Side-chain swaps in a minibinder against a PNPLA domain

The starting design was a helical minibinder of 64 residues, modeled against a PNPLA domain-containing protein from Actinomycetota. Every structure and outcome described here was computed, and no binding was measured.

Target sequence: MNDAAVVDHSNSKKRAVVLGGGGPVGVAWELGLAAGLASGGIDLADADLIVGTSAGSIAGAMLAGGDDPAQLSSDIESIFQNSAGSSGATEVSQSGLAGFMEMIFDSGQLAADPVAAAAHLNKIGQYALDASTIAEEAFVNALASVFAGREWPEGFVCTAIDTANGEFQPWDSSSNVALERAIASSCSVPGVYPPITINGRRFMDGGARSGLNADLASGYDTVVVVSVTLLELPPGLEDERIGSYLAKERAVVEALNASGSKVELIVPDMEFLMISGMGLNLMDFTAIVASAEAGQKLGKAEAERIAAIW

Starting design: EKDVTEEDIDKLDVSEGRKKFLKNLLDEVKEVKPGMKELLKKIIRQIYFLFKNGLEKYLFFFFF

Predicted structure:
């Protein structure tokens, strides 16, 4: 039902929310953050646009779809506990993830060379196609337990990349793609999860382009960007290659502000970094609960700052 | 598992900036709530392990 009551023209500010990738722990943290912001009077679901990449596509679809973020952490645990399909433990391929992350970090120094950047995306696409992973439909079915039969939420966009040519594919309601399949494509980390077949083409995680894809929020009056990862290396951990990648991500956010949007960025605090085990506990369901709690505390603490532009 | 000490950190074959980062985390153990102390100590041990074994480039996967 898309002909709902028209918003009052006298208060027609356009709002966008960008939700970044960060695995299951990132989903929990982002949903907790949404709950904390809501307790302080900021309902992210009121945004005219919610862009989700990878973990952000799961959280974004739930929020845009009207789910109560305060209730979602137990649903997320149930989904991850039931997704194995067998008695064996669910494992994230560490070598697969490491290979992908190396290629992501290499991409930062290619931003000024479009030919090299395109060739690099093709390399990531081939890496995704060559990986040994669980079956494509097993991955889609895990997401279908949450999203099957849901209509595409109003204002929701999630991101994927065509493995064959590196073409950016933001999925939206006009894409005529089942919600769970679009989200699966957004979560299909090269080297870790299978590329997803949609209309005869194979798609990988939007993180191959950007962990945020915040440029999709261009033209909005207010943008709240949520990054599950730091966008700046801590003092003492300087690295030219990774620093270049993070600078590329920061430049997109800065460009939104420079073009006239009022932009606020939320990044992890120390509590969340400690709870997530800095990535080592990605599939640990006790980290999911603590991650949501840390997000809720941060969301409550940030609500006043976000309200200033919301 | 034994707690990482400043003496342990001083012996690492990594930059002074990386040693300082890890020492700053040790100092934070005193400031965090009791429920967070053991988690922070675990994180410090993991980072120390990466630094000790020449694997510090993999630390950034933990931030992502």
């Amino acid at each position: 039902m898309n002909d709902a009551a028209v918003v009052d023209h006298s208060n027609s500010k356009k709002r966008a929310v960008v939700l970044g990738g960060g695995g299951p722990v990132g989903v929990a943290w982002e949903l907790g953050l949404a709950a904390g912001l809501a307790s302080g009077g900021i309902d992210l679901a009121d945004a005219d646009l919610i862009v989700g990449t990878s973990a952000g596509s799961i959280a974004g679809a739930m929020l845009a779809g009207g789910d109560d973020p305060a209730q979602l952490s137990s649903d997320i645990e149930s989904i991850f506990q039931n997704s194995a399909g067998s008695s064996g433990a669910t494992e994230v391929s560490q070598s697969g993830l490491a290979g992908f992350m190396e290629m992501i970090f290499d991409s930062g120094q290619l931003a000024a060379d479009p030919v090299a950047a395109a060739a690099h995306l093709n390399k990531i696409g081939q890496y995704a196609l060559d990986a040994s992973t669980i079956a494509e439909e097993a991955f889609v079915n895990a997401l279908a337990s949450v999203f099957a039969g849901r209509e595409w939420p109003e204002g929701f966009v999630c991101t994927a990349i065509d493995t064959a040519n590196g073409e950016f594919q933001p999925w939206d309601s006009s894409s005529n793609v089942a919600l769970e399949r679009a989200i699966a494509s957004s979560c299909s980390v090269p080297g870790v999860y299978p590329p997803i077949t949609i209309n005869g083409r194979r798609f990988m995680d939007g993180g191959a382009r950007s962990g945020l894809n915040a440029d999709l929020a261009s033209g909005y009056d207010t943008v709240v960007v949520v990054s599950v990862t730091l966008l700046e290396l801590p003092p003492g951990l300087e690295d030219e290659r990774i620093g270049s990648y993070l600078a590329k991500e920061r430049a997109v956010v800065e460009a939104l502000n420079a073009s006239g949007s009022k932009v606020e960025l939320i990044v992890p605090d120390m509590e969340f970094l400690m709870i997530s085990g800095m990535g080592l506990n990605l599939m640990d369901f006790t980290a999911i609960v603590a991650s949501a709690e840390a997000g809720q505390k941060l969301g409550k603490a940030e609500a006043e700052r976000i309200a200033a532009i919301w | 598992e034994k707690d990482v000490t400043e003496e342990d950190i001083d012996k690492l074959d990594v930059s002074e900036g990386r040693k300082k980062f890890l020492k700053n985390l040790l100092d934070e153990v005193k400031e965090v709530k009791p429920g967070m102390k053991e988690l922070l100590k675990k994180i410090i041990r993991q980072i120390y392990f990466l630094f000790k074994n020449g694997l510090e480039k993999y630390l950034f996967f933990f931030f992502f």

The binder's Arg18 hydrogen-bonded to the backbone of a target loop at Gly236 and Glu238, while its Phe21, Phe51 and Leu59 gathered around that loop's Leu237. From the binder's third helix, Met36, Leu39 and Leu40 rested against target Met274. A tail of phenylalanines, Phe60 to Phe64, covered a largely nonpolar surface including target Met101, Phe105, Leu230 and Leu280. Each variant was made from the best design so far, the incumbent, and compared with it.

Adding R18W and L40K to the binder was predicted to weaken binding. The variant could not be placed reliably on the target. Tryptophan lacks arginine's flexible, hydrogen-bonding reach, and lysine brought a charge to a position that had touched target Met274, so either swap could have been responsible.

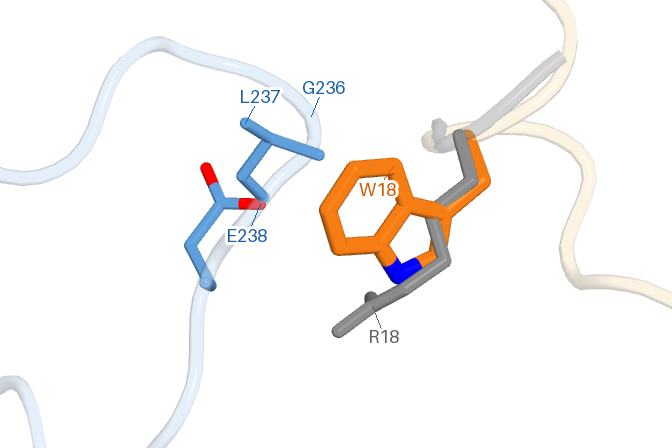
R18W laid onto the earlier pose by Gly236, Leu237 and Glu238, with the old side chain gray, the new one orange and target residues blue. Dashes in these pictures mark polar contacts in a single prediction; the discussion ignores those that don't recur across predictions.

Modeling suggested that, with L59E and F63E, the binder lost affinity. No dependable pose emerged. The old side chains had lain against target Leu237 and Leu230, and carboxylates were probably costly to bury beside those leucines.

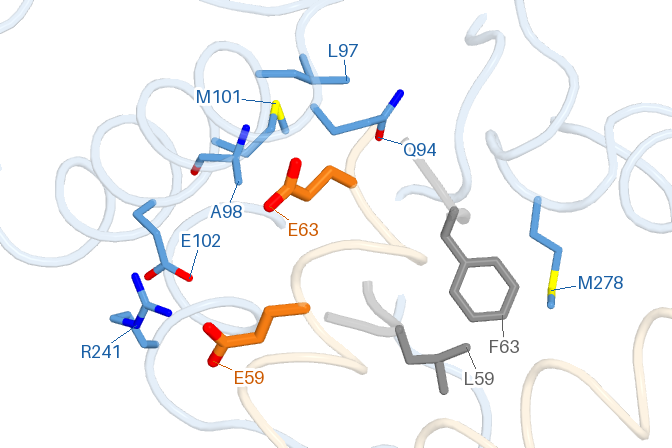
L59E and F63E laid onto the earlier pose, with target Leu97, Met101, Glu102, Arg241 and Met278.

By prediction, G17S with F61Y left binding about the same. Ser17, like the glycine, only grazed the target loop. Tyr61 hydrogen-bonded to target Glu102 but gave up the phenylalanine's contacts with Ala98, Met101 and Phe105, perhaps an even trade. The incumbent was kept.

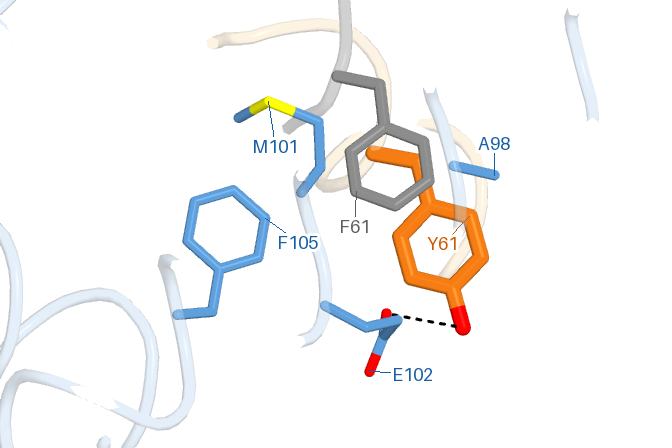
F61Y with target Ala98, Met101, Glu102 and Phe105.

Predicted affinity after R18Y and L40Q stood below the incumbent's. The variant's position on the target was uncertain. The same two sites had again been changed together, so the loss of arginine at the loop could not be separated from the loss of leucine at target Met274.

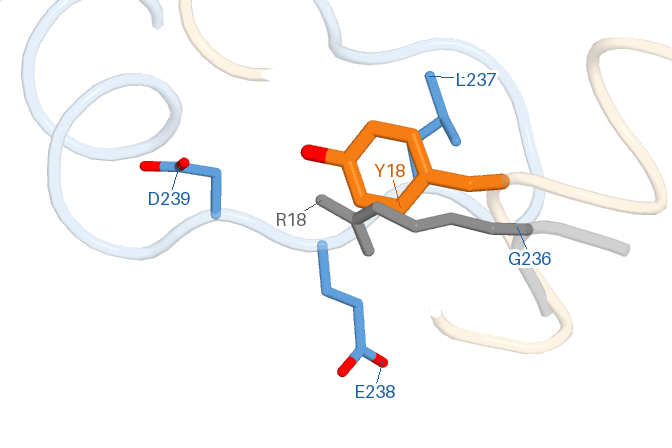
R18Y with target Gly236, Leu237, Glu238 and Asp239.

Following I47L and F64L, the modeled complex showed essentially unchanged binding. Ile47 had only brushed target Met278, and Leu47 made no lasting contact. Leu64 stayed against target Met101 and exchanged Thr229 for Leu282, suggesting that a smaller hydrophobic group could serve here. Neither swap was retained.

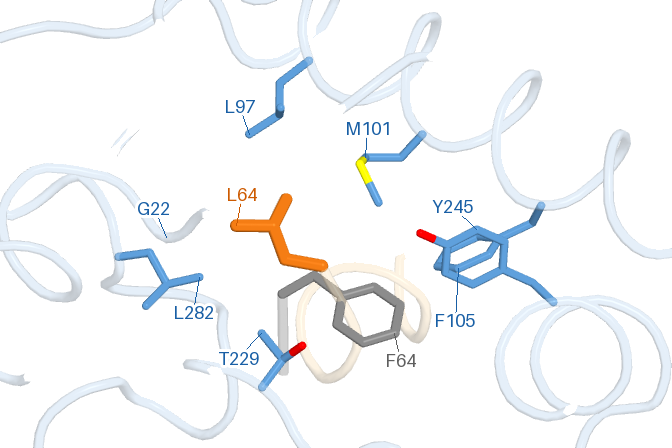
F64L with target Leu97, Met101, Thr229 and Leu282.

Introducing G17P and F51Y was expected to make binding weaker. The model gave no trustworthy placement. Proline might have strained the binder's backbone next to Arg18, and tyrosine added a hydroxyl to a ring that had touched target Leu237.

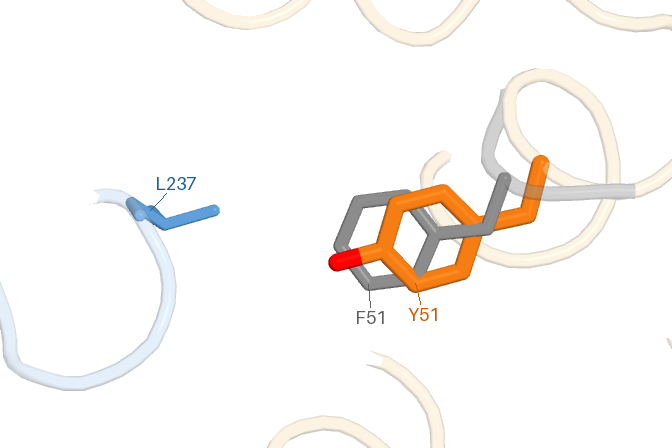
F51Y with target Leu237.

Modeling indicated that, upon L39W, the binder gained a great deal of affinity. Tryptophan kept the leucine's contacts with target Met274 and Ile275 and extended to Ala287 and Ala290, whose small side chains plausibly left room for its broad ring. The binder's Lys42 also formed a salt bridge with target Asp284, and its Gln46 a hydrogen bond with Asn281. As the only swap, L39W could take the credit, and this variant became the incumbent.

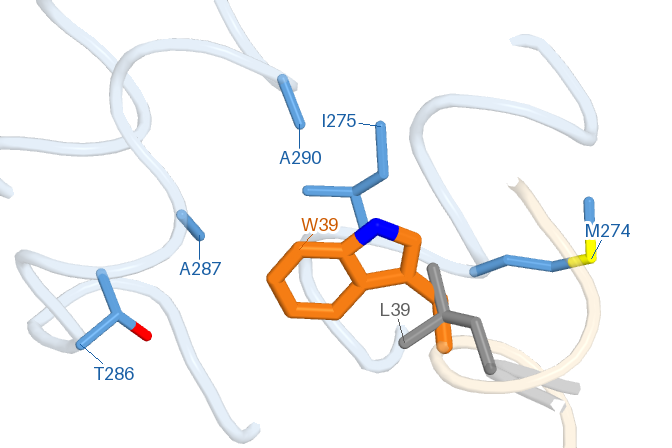
L39W with target Met274, Ile275, Thr286, Ala287 and Ala290.

On the next prediction, G17Y with Q46G made binding far weaker. No convincing pose was found. Gln46 had touched target Leu280 and hydrogen-bonded to Asn281, whereas glycine has no side chain and tends to loosen helices. Tyrosine may also have crowded the spot beside target Gly236.

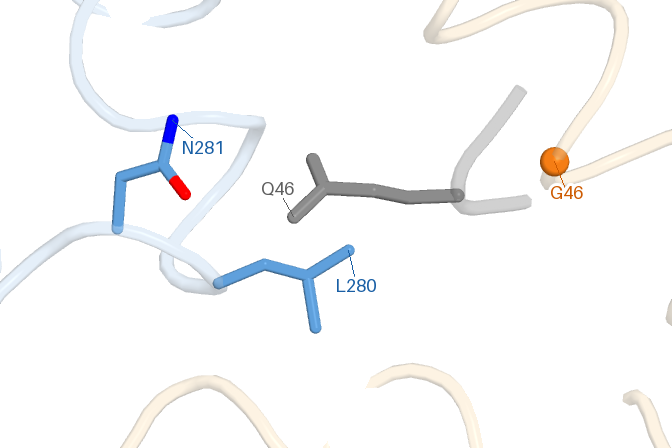
Q46G with target Leu280 and Asn281.

Computed affinity after F61M and F62G stood above the incumbent's. Phe61 had been touching target Met101 and Phe105, and Phe62 had been touching Leu97. Now Met61 lay against Leu97, Ala98 and Met101, while Gly62 made only glancing contacts. Elsewhere in the tail, Leu59 reached target Leu280, Phe63 reached Leu246 and Phe64 reached Phe100. Shedding bulk may have let the tail settle more fully, and both swaps were carried forward.

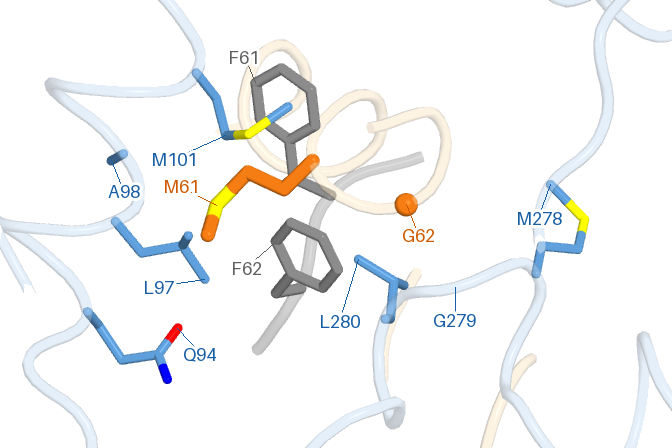
F61M and F62G with target Leu97, Ala98, Met101, Met278 and Leu280.

Following E28M and I43F, the complex showed improved binding in the model. Glu28 had no consistent partner, but Met28 met target Met270. Phe43 covered target Gly277 and Met278, as isoleucine had, with a broader face. Either could have added buried nonpolar surface, and the pair passed into the new incumbent.

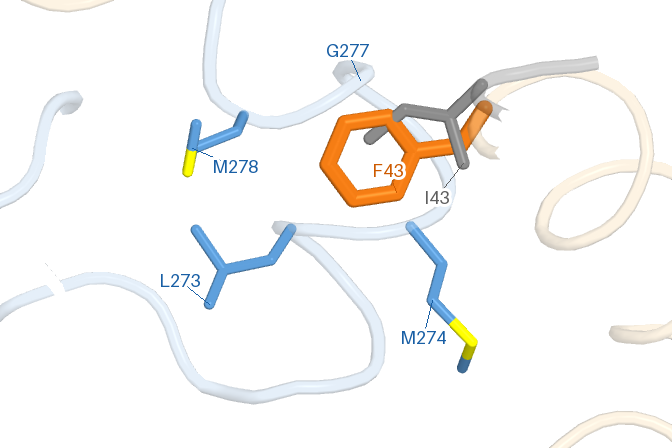
I43F with target Leu273, Met274, Gly277 and Met278.

Making the swaps L40W and M61Q was predicted to weaken binding greatly. Trp40 kept target Met274 and reached Met270, but the binder's Met28 lost its contact there. Gln61 hydrogen-bonded to target Gln94 and still touched Met101, while letting go of Leu97 and Ala98. The new bond and larger ring apparently did not repay the lost packing.

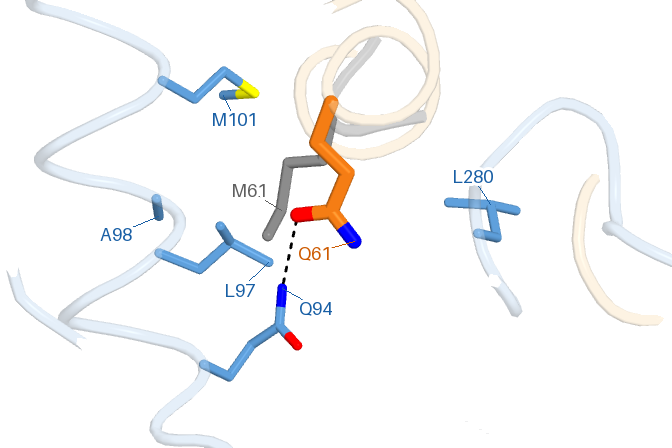
M61Q with target Gln94, Leu97, Ala98, Met101 and Leu280.

Modeling suggested that L59F with F64G cost the binder much of its affinity. Phe59 kept target Leu237 and Met278 but lost Leu280. Phe64 had nestled among target Phe100, Met101, Ile104 and Gly207, whereas Gly64 merely skimmed other residues, including Ser54 and Val189. The pose shifted, and the binder's Arg18 lost a hydrogen bond to target Gly236. Since leucine had been tolerated at position 64 earlier, the site may have needed a hydrophobic group more than a ring.

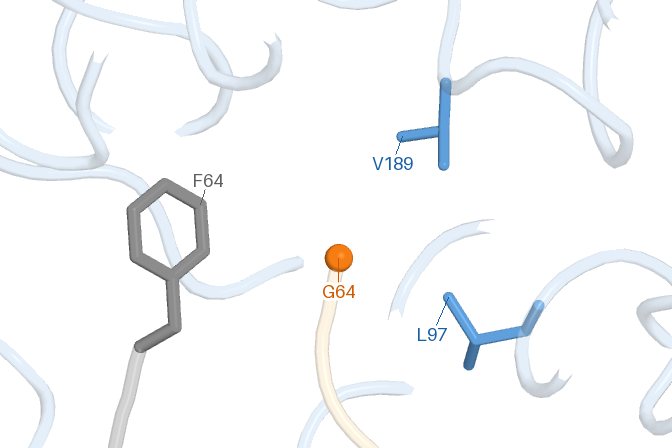
F64G, with the old binder laid onto the new pose, and target Leu97 and Val189.

According to the prediction, M36I with G62K made binding much weaker. The variant found no reliable seat. Met36 had spanned target Glu271, Met274 and Ile275, a reach that shorter, branched isoleucine might not match. Lysine put a charge where glycine had skirted target Met278 and Leu280, and might equally have been at fault.

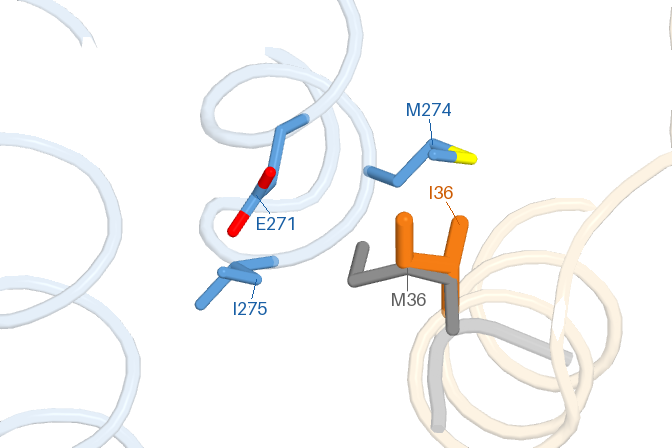
M36I laid onto the earlier pose, with target Glu271, Met274 and Ile275.

Expected affinity after W39K and M61F fell far below the incumbent's. Of the tryptophan's partners, Lys39 kept only target Ile275, and the binder's Val32 and Met36 also lost contacts on that helix. Phe61 gave up target Leu97 while gaining Glu102 and Phe105. Given the earlier effect of L39W alone, losing tryptophan was the likelier main cause, though this variant did not isolate it.

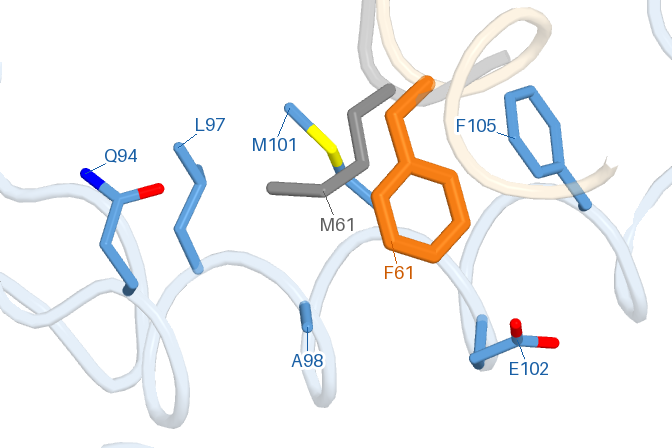
M61F with target Leu97, Ala98, Met101, Glu102 and Phe105.

Following G17Y and M61F, the modeled complex showed severely impaired binding. Its arrangement was too uncertain for contacts to explain the loss. Both variants with Tyr17 had fared badly, as had both that restored Phe61, but each carried a second swap.

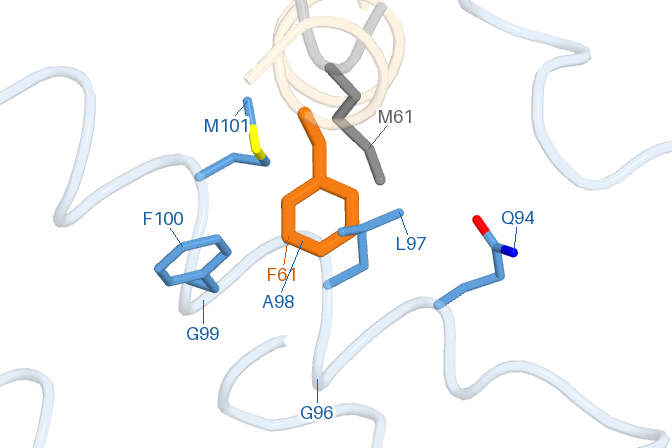
M61F laid onto the earlier pose, with target Leu97, Ala98, Phe100 and Met101.

The best design overall therefore carried E28M, L39W, I43F, F61M and F62G. It was predicted to bind far better than the start, with a confidently modeled interface.

Final design: EKDVTEEDIDKLDVSEGRKKFLKNLLDMVKEVKPGMKEWLKKFIRQIYFLFKNGLEKYLFMGFF

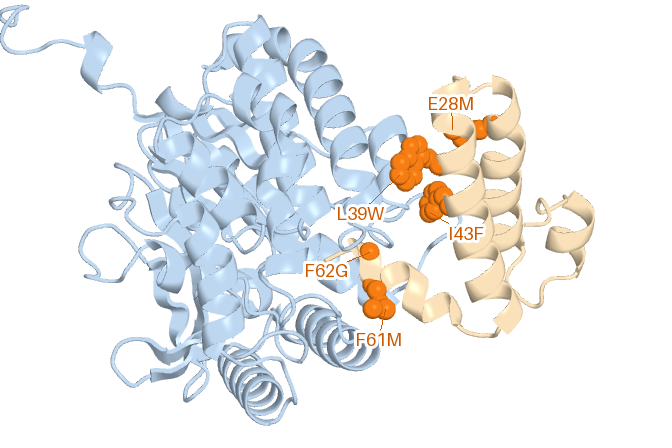
The final complex, with the target pale blue, the binder pale orange and the side chains that differ from the start as orange spheres.

The predictions favored broad hydrophobic coverage of this target with polar contacts alongside. The clearest preference was for tryptophan at binder position 39, bridging target Met274, Ile275, Ala287 and Ala290. Around it, the favored design placed Met28, Met36, Leu40 and Phe43 along the target stretch from Met270 to Met278. Its tail kept nonpolar side chains at positions 59, 60, 63 and 64, with flexible methionine at 61 against target Leu97 and Met101, and glycine at 62. Binder Arg18 held the backbone of the target's Leu237 loop, while Lys42 and Gln46 paired with target Asp284 and Asn281.

On the evidence of paired swaps, the predictions argued against charges at binder positions 39, 40, 59, 62 and 63, aromatics in place of Arg18, proline or tyrosine at 17, and glycine at 46 or 64. Neither variant that traded nonpolar contact at position 61 for a hydrogen bond brought a predicted gain.